The starting design is a 63-residue minibinder that rests its strands and loops against helices of a bacterial DUF190 domain-containing protein.

Target sequence: MKEYTLYVGLNDKDTKNQKISTIEAYKMVENTLLNNDVEGATIYEGRGIYKHENGIKIRETTLIIKTIMFDEKAENKYIDNLKRVVSILKTTLNQESVAVQVKDINSNLW

Starting design: MKRVSIKEAKRIAKSYLKNPDNYSHLYPSSMKQYKYFFAVFDKDDEILAAFYIDYKGRVYRLK

Computed backbone of the complex, before any changes:
């Protein structure tokens, strides 16, 4: 089984400020996942901090999306679904990139 | 005031397809000022172009 984690920053890549409210961003992420056959995910909010070369610190709200692929036989379709999700969120949230982390996990449903 | 229908929005989204290897998909918009979002994808699910459609049927390009 694999866990996918998406890190979606909310600052606009061109203005370096957050243009969409966090509430609207949650709705956009939720709808994008569900509309692209990602059937389950946990979404939580983090605070990103970054330091520019000139020493100025920037803060950014980041939505962290964790989803688990249980069916190894459907892995290619699952990856394709996540690729569409990332492409859409990059576009609608005007992001340069979305960090994606993949972990091998041992998970069970109780 | 006449609001854009899903049938008209689907026609609009399809009108942006120029390459047979590409596809388009229409979604409800998550932004209050727009009724629909649509994108043209390549065969690798990367967005080539993306748009909002407002309630009057006007098209706004994102990408």
């Amino acid at each position: 089984m694999k866990e996918y984690t998406l890190y979606v920053g909310l600052n606009d890549k061109d203005t370096k400020n957050q243009k969409i409210s966090t509430i609207e961003a949650y709705k956009m992420v939720e709808n994008t996942l569900l509309n692209n056959d990602v059937e389950g995910a946990t979404i939580y909010e983090g605070r990103g901090i970054y330091k520019h070369e000139n020493g100025i610190k920037i803060r950014e709200t980041t939505l962290i999306i964790k989803t688990i692929m249980f069916d190894e036989k459907a892995e290619n379709k699952y990856i394709d679904n996540l690729k569409r999700v990332v492409s859409i969120l990059k576009t609608t949230l005007n992001q340069e990139s979305v960090a994606v982390q993949v972990k091998d996990i041992n998970s069970n449903l109780w | 005031m006449k609001r854009v229908s899903i049938k008209e929005a689907k026609r609009i989204a399809k009108s942006y397809l120029k390459n047979p290897d590409n596809y388009s998909h229409l979604y409800p918009s998550s932004m209050k000022q727009y009724k629909y979002f649509f994108a043209v994808f390549d065969k690798d699910d990367e967005i080539l172009a993306a748009f909002y459609i407002d309630y009057k049927g006007r098209v706004y390009r994102l990408k």

Binder Tyr27, Ser30 and Met31 meet the target between Met28 and Asn36, while binder Phe37, Phe41, Asp45, Ile47, Leu62 and Lys63 line the target stretch from Asp80 to Thr92. The structures and binding effects described here may be plausible, but all are computed and none is measured. Each trial alters the working design, meaning the best one so far.

## Trial 1: Phe37Glu

Binder Phe37, on the second strand, lies against target Ile88 and Thr92. If Phe37Glu is engineered in, the target is predicted to find the binder a far looser partner. No reliable bound arrangement emerges, probably because a carboxylate is costly to bury against nonpolar surface. Phe37 stays.

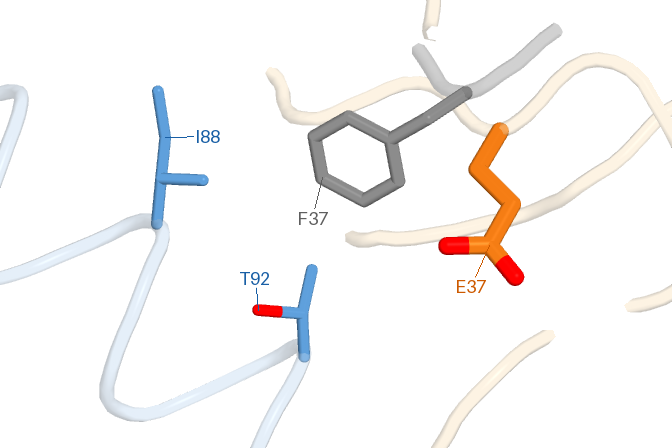
Phe37Glu overlaid on the earlier pose, with the old side chain gray, the new one orange, and target Ile88 and Thr92 blue. In every panel, a dashed line is a polar contact in that particular model; the text counts only contacts that most of the models share.

## Trial 2: Asp45Tyr

Binder loop residue Asp45 touches target Arg84, hydrogen-bonds through its backbone to Ser87, and sits near the like-charged Asp80. The Asp45Tyr variant is a keeper, predicted to bind far better. Tyrosine retains the backbone bond, hydrogen-bonds to target Asp80 and lies against Asp80, Lys83 and Arg84. Replacing charge repulsion with a hydrogen bond and broader packing likely explains the gain.

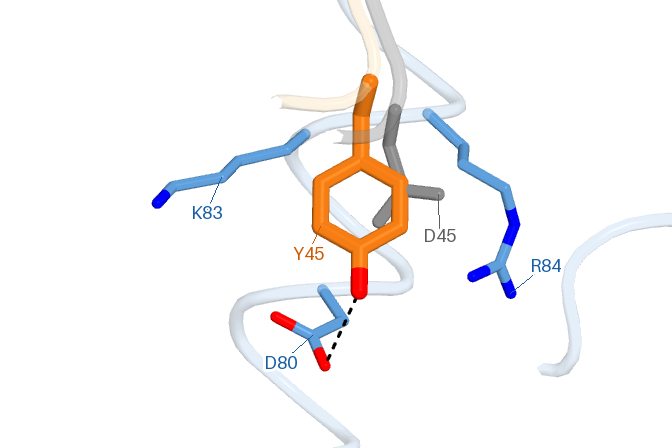
Asp45Tyr with target Asp80, Lys83 and Arg84.

## Trial 3: Tyr27Gln

Binder Tyr27, on the first strand, contacts target Asn35, Asn36 and Ile88, hydrogen-bonding to Asn36. According to the prediction, Tyr27Gln binds better than the working design, and it is carried forward. Glutamine keeps the Asn35 contact and Asn36 bond. Binder Pro28 gains a backbone hydrogen bond to target Asn31, while binder Ser30 loses its bond there. The slimmer side chain may let this segment settle more comfortably.

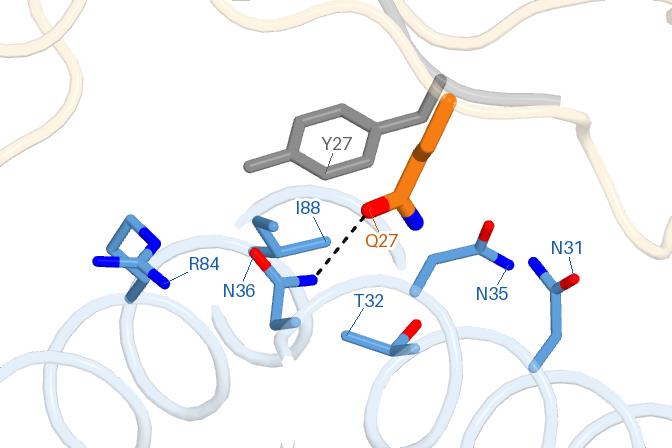
Tyr27Gln with target Asn31, Asn35, Asn36 and Ile88.

## Trial 4: Ala13Tyr/His25Asn

In the binder, helix residue Ala13 has no steady target contact, and first-strand His25 grazes target Asn35, Asn36 and Ile88. With the working design as the baseline, Ala13Tyr/His25Asn sharply lowers predicted affinity and is set aside. Neither new residue holds a target contact, and binder Pro28's backbone bond moves from target Asn31 to Asn35. Either swap might have shifted the strand.

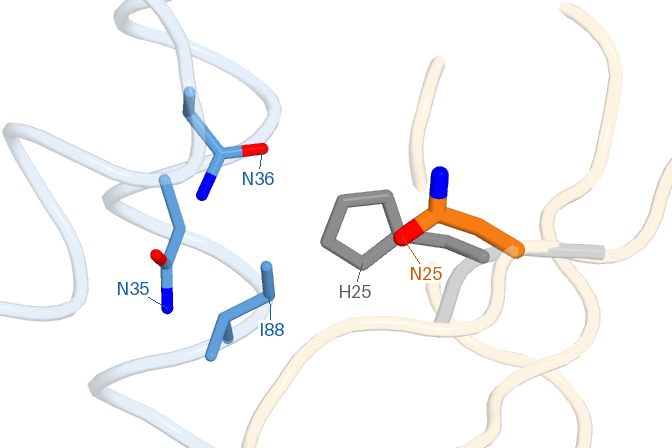
His25Asn with target Asn35, Asn36 and Ile88.

## Trial 5: Met31Leu/Tyr45His

In the binder's loops, Met31 rests on target Met28, and Tyr45 engages target Asp80, Lys83, Arg84 and Ser87. With Met31Leu/Tyr45His built in, the target is expected to find a tighter partner, so both swaps join the working design. Leucine still meets Met28, and histidine keeps both hydrogen bonds while releasing Arg84. Binder Tyr23 now reaches target Arg84, binder His25 hydrogen-bonds to target Asn36, and binder Ile47 adds target Thr91. The gain may come from this wider fit, but neither swap can be credited alone.

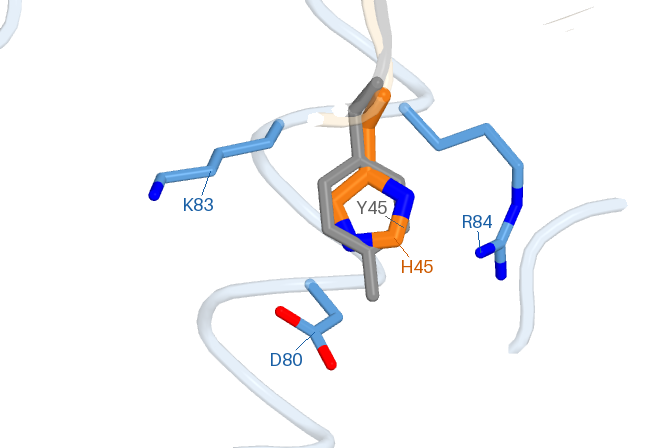
Tyr45His with target Asp80, Lys83 and Arg84.

## Trial 6: Ser30Arg

Binder loop residue Ser30 nestles against target Lys27 and Asn31 and hydrogen-bonds to the Met28 backbone. The Ser30Arg variant is dropped, as it is modelled to bind worse. Only the Asn31 contact survives. Arginine is probably too long for this spot and brings positive charge near target Lys27.

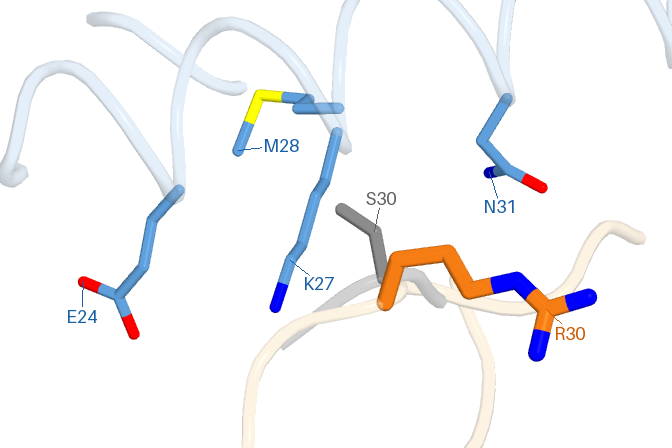
Ser30Arg with target Glu24, Lys27, Met28 and Asn31.

## Trial 7: Ser30Thr

The same binder serine, bonded to the target's Met28 backbone, becomes threonine. By the prediction, Ser30Thr binds about as well as the working design, which keeps serine. Threonine reproduces all three contacts, suggesting that a small hydroxyl side chain is what fits.

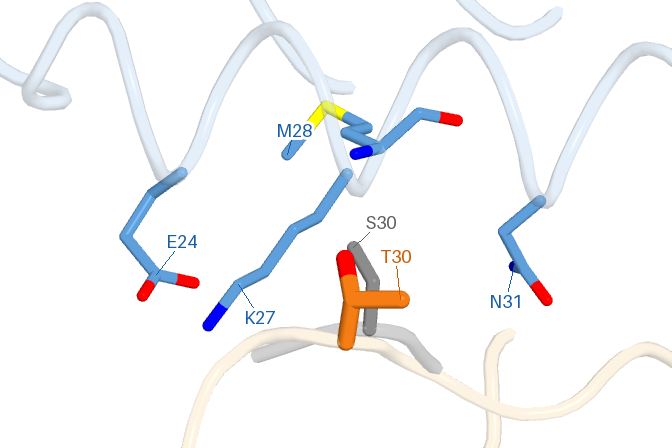
Ser30Thr with target Glu24, Lys27, Met28 and Asn31.

## Trial 8: Gly57Asp

Binder Gly57, on the fourth strand, makes no lasting target contact. Relative to the working design, Gly57Asp leaves computed affinity near baseline and is not adopted. Aspartate makes no lasting contact either, which is presumably why it matters little.

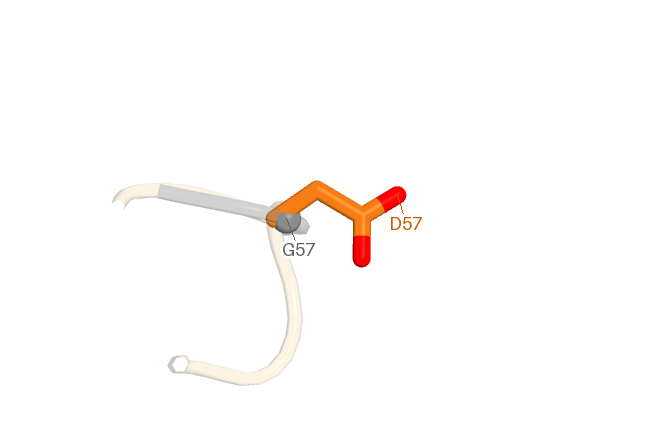
Gly57Asp, with no target residue near enough to draw.

## Trial 9: Tyr23Trp

Binder Tyr23, on the first strand, leans on target Arg84. If Tyr23Trp is introduced, the predicted partnership is much looser, so tyrosine stays. Tryptophan also leans on Arg84, and the contacts do not explain the loss.

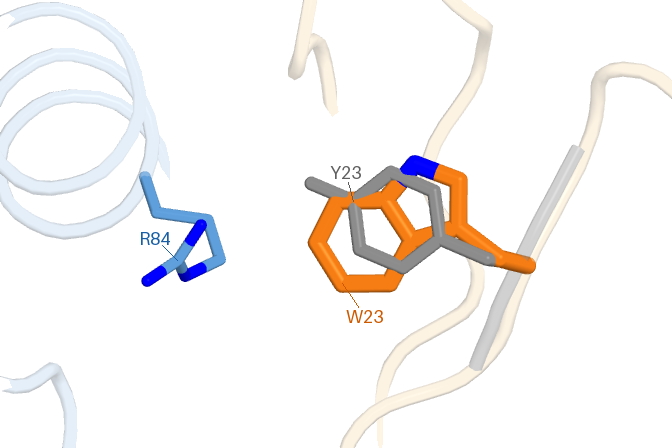
Tyr23Trp with target Arg84.

## Trial 10: Gln27Asn/Lys63His

In the working design, Gln27 hydrogen-bonds to target Thr32 and Asn36 and touches Asn35. The binder's last residue, Lys63, brushes target Thr91. The Gln27Asn/Lys63His variant is discarded, with far worse predicted binding. Asparagine keeps the Asn35 contact but neither bond, and binder Pro28 loses its backbone bond; histidine still only brushes Thr91. The shorter amide's lack of reach is the likelier cause, though it is not tested alone.

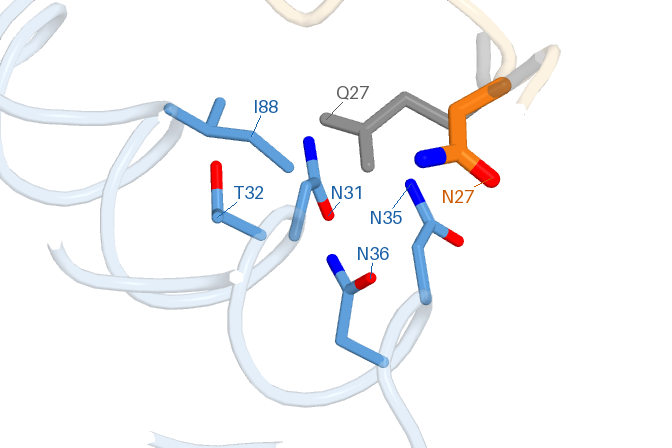
Gln27Asn with target Thr32, Asn35 and Asn36.

## Trial 11: Ser29Lys/Ser30Asp

Binder loop residue Ser29 skims target Asn31, and its neighbour Ser30 engages target Lys27, Met28 and Asn31. According to the prediction, Ser29Lys/Ser30Asp binds far worse than the working design, so both serines remain. Lysine makes a backbone hydrogen bond to Asn31, but aspartate retains only a faint Asn31 contact, and binder His25 loses its bond to target Asn36. Removing the hydroxyl at position 30 plausibly contributes, in line with the arginine and threonine results.

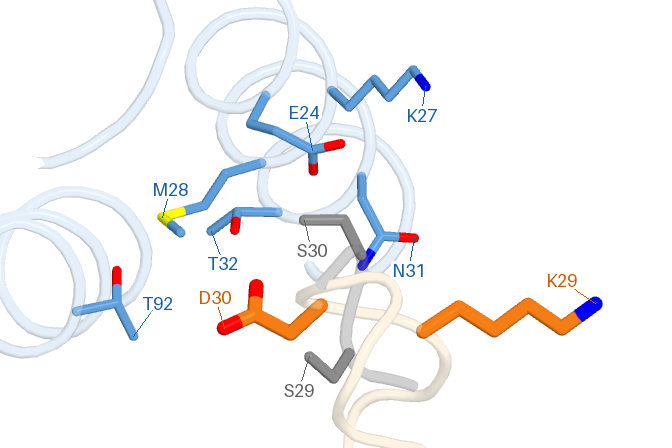
Ser29Lys/Ser30Asp with target Glu24, Lys27, Met28 and Asn31.

## Trial 12: Tyr23Gln/Ser29Tyr

Binder Tyr23 lies against target Arg84, while binder Ser29 hardly reaches target Asn31. Against the working design, Tyr23Gln/Ser29Tyr greatly lowers modelled affinity and is left out. The new tyrosine finds target Met28, but glutamine holds no target contact, and the bond from binder His25 to target Asn36 disappears. Lost packing on Arg84 may contribute, though the two swaps cannot be separated.

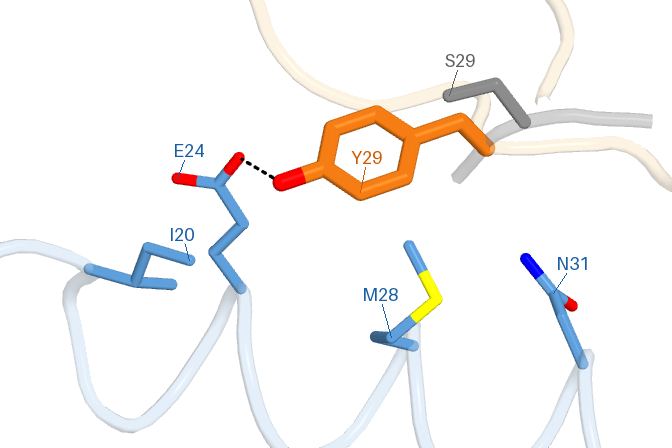
Ser29Tyr with target Ile20, Glu24, Met28 and Asn31.

## Trial 13: Ala50Leu

Binder Ala50, on the third strand, just reaches target Thr91. With Ala50Leu engineered in, the target is expected to find a looser partner, so alanine stays. Leucine only grazes target Thr91 and Thr92. Binder Lys63 gains contact with Thr91, but binder Phe37 loses Thr92, so the added bulk may disturb a more useful contact.

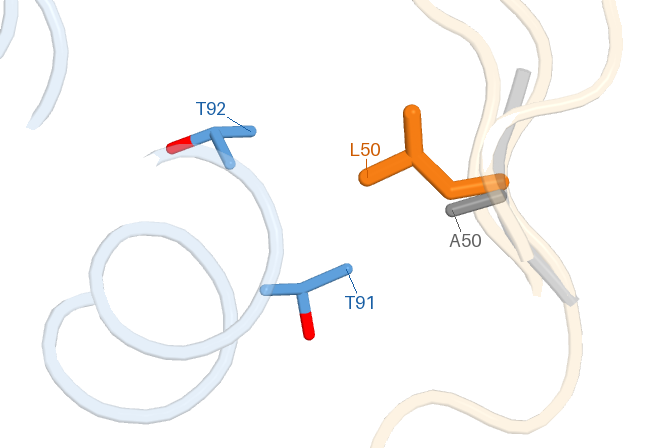
Ala50Leu with target Thr91 and Thr92.

## Trial 14: Gln27Tyr/Ile47Tyr

Binder Gln27 bonds to target Thr32 and Asn36, and binder loop residue Ile47 fits against target Ser87, Ile88 and Thr91. The Gln27Tyr/Ile47Tyr variant is one to drop, computed to bind far worse. It cannot be placed on the target with confidence. Since the starting design accommodates Tyr27, crowding by the ring at position 47 is the stronger suspect, though unproven.

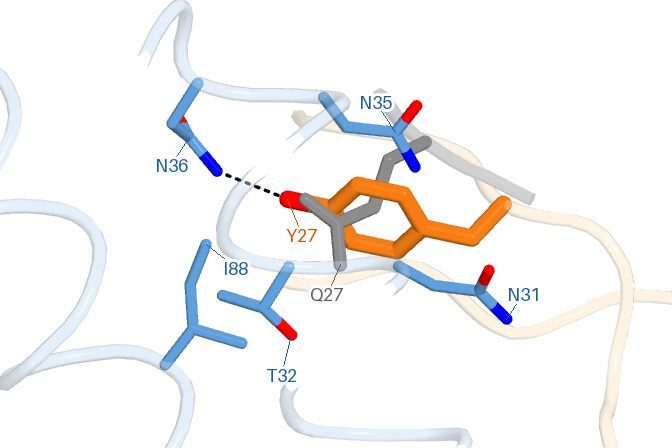
Gln27Tyr with target Thr32, Asn35, Asn36 and Ile88.

## Trial 15: Gln27Leu/Asp44Lys

Binder Gln27, with its bonds to target Thr32 and Asn36, changes alongside binder Asp44, a loop residue glancing off target Lys83. The prediction has Gln27Leu/Asp44Lys binding far worse than the working design, which stands. Leucine only skims target Asn35, Asn36 and Ile88, and lysine remains marginally in touch with Lys83. Binder Glu46 gains a salt bridge to target Lys90, but binder His25 and Pro28 lose their hydrogen bonds. A loosened first strand, like charges near Lys83, or both could be responsible.

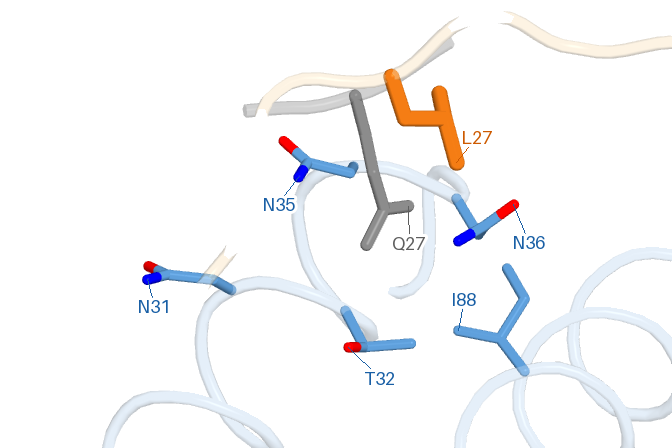
Gln27Leu with target Thr32, Asn35, Asn36 and Ile88.

## Trial 16: Gln27Phe/Ser29Thr

Binder Gln27 engages target Thr32, Asn35 and Asn36, while binder Ser29 brushes target Asn31. With the working design as the baseline, Gln27Phe/Ser29Thr keeps predicted affinity about level and is not taken up. Phenylalanine lies against target Asn35 and Ile88, threonine still brushes Asn31, and binder His25 gains a hydrogen bond to the target's Asn35 backbone. These contacts may offset the loss of glutamine's two bonds.

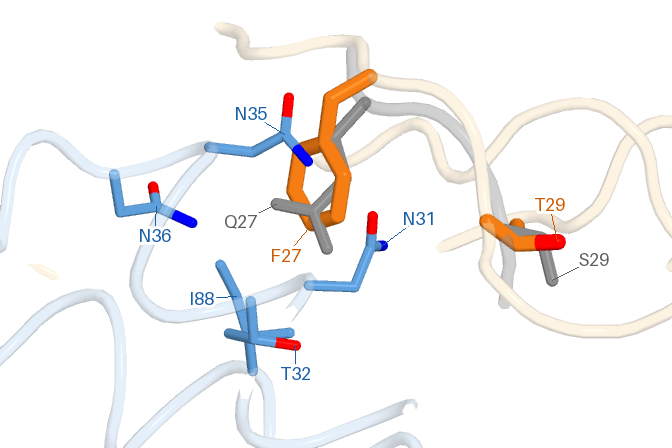
Gln27Phe/Ser29Thr with target Asn31, Asn35, Asn36 and Ile88.

## Trial 17: Ser15Glu/His25Gln

Binder helix residue Ser15 has no persistent target contact, and binder His25 hydrogen-bonds to target Asn36. If Ser15Glu/His25Gln is introduced, the binder is predicted to be a far looser partner, so neither swap is kept. Glutamate stays off the target. The new glutamine bonds to target Thr32, while binder Gln27 loses its bond to that residue and binder Pro28 loses its own to target Asn31. Competition for Thr32 may unsettle the strand, though an effect of the helix swap cannot be excluded.

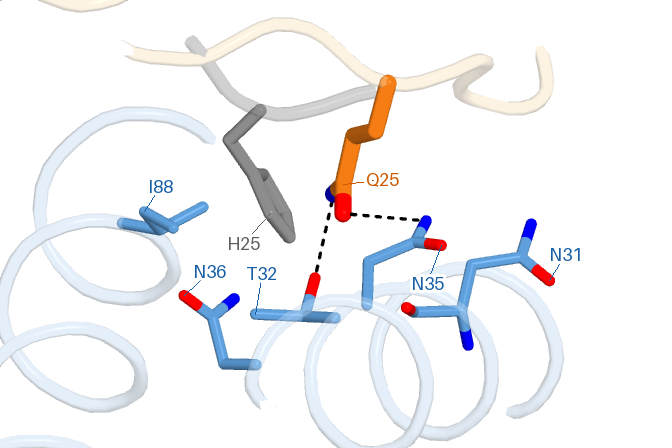
His25Gln, with the old binder overlaid on the new pose, beside target Asn31, Thr32 and Asn36.

## The final design and what the target wants

The best design comes from trial 5: MKRVSIKEAKRIAKSYLKNPDNYSHLQPSSLKQYKYFFAVFDKDHEILAAFYIDYKGRVYRLK

It carries Tyr27Gln/Met31Leu/Asp45His and is predicted to bind far better than the start, with a confidently modelled interface.

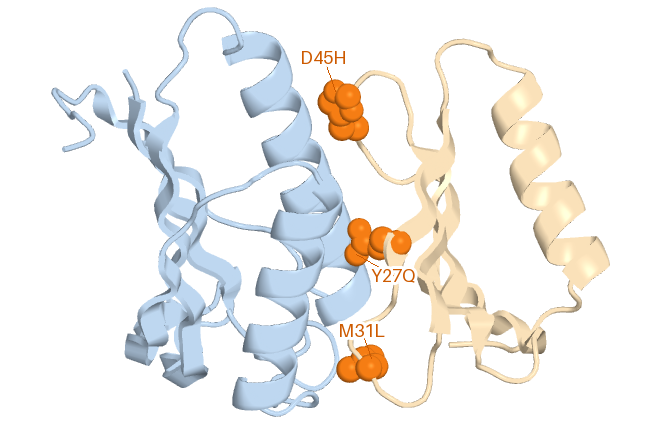
The final complex, with the target pale blue, the binder pale orange and side chains that differ from the start as orange spheres.

The predictions favor a nonpolar patch over target Ile88, Thr91 and Thr92, supplied by binder Phe37, Phe41, Ile47 and Leu62, with a small Ala50 alongside. Binder position 45 does best with a ring that can hydrogen-bond to target Asp80, such as histidine or tyrosine. Binder Tyr23 covers target Arg84, and leucine or methionine at binder position 31 covers target Met28.

Along the target's Lys27 to Asn36 stretch, the predictions favor hydrogen bonds from binder His25, Gln27, the Pro28 backbone, and serine or threonine at position 30. Phenylalanine is a comparable option at 27, at least alongside Ser29Thr.

They disfavor acidic residues at binder positions 37 and 45, arginine at 30, tryptophan at 23 and leucine at 50. On the weaker evidence of paired swaps, they also discourage replacing His25, or placing glutamine at 23, asparagine or leucine at 27, aspartate at 30 or tyrosine at 47.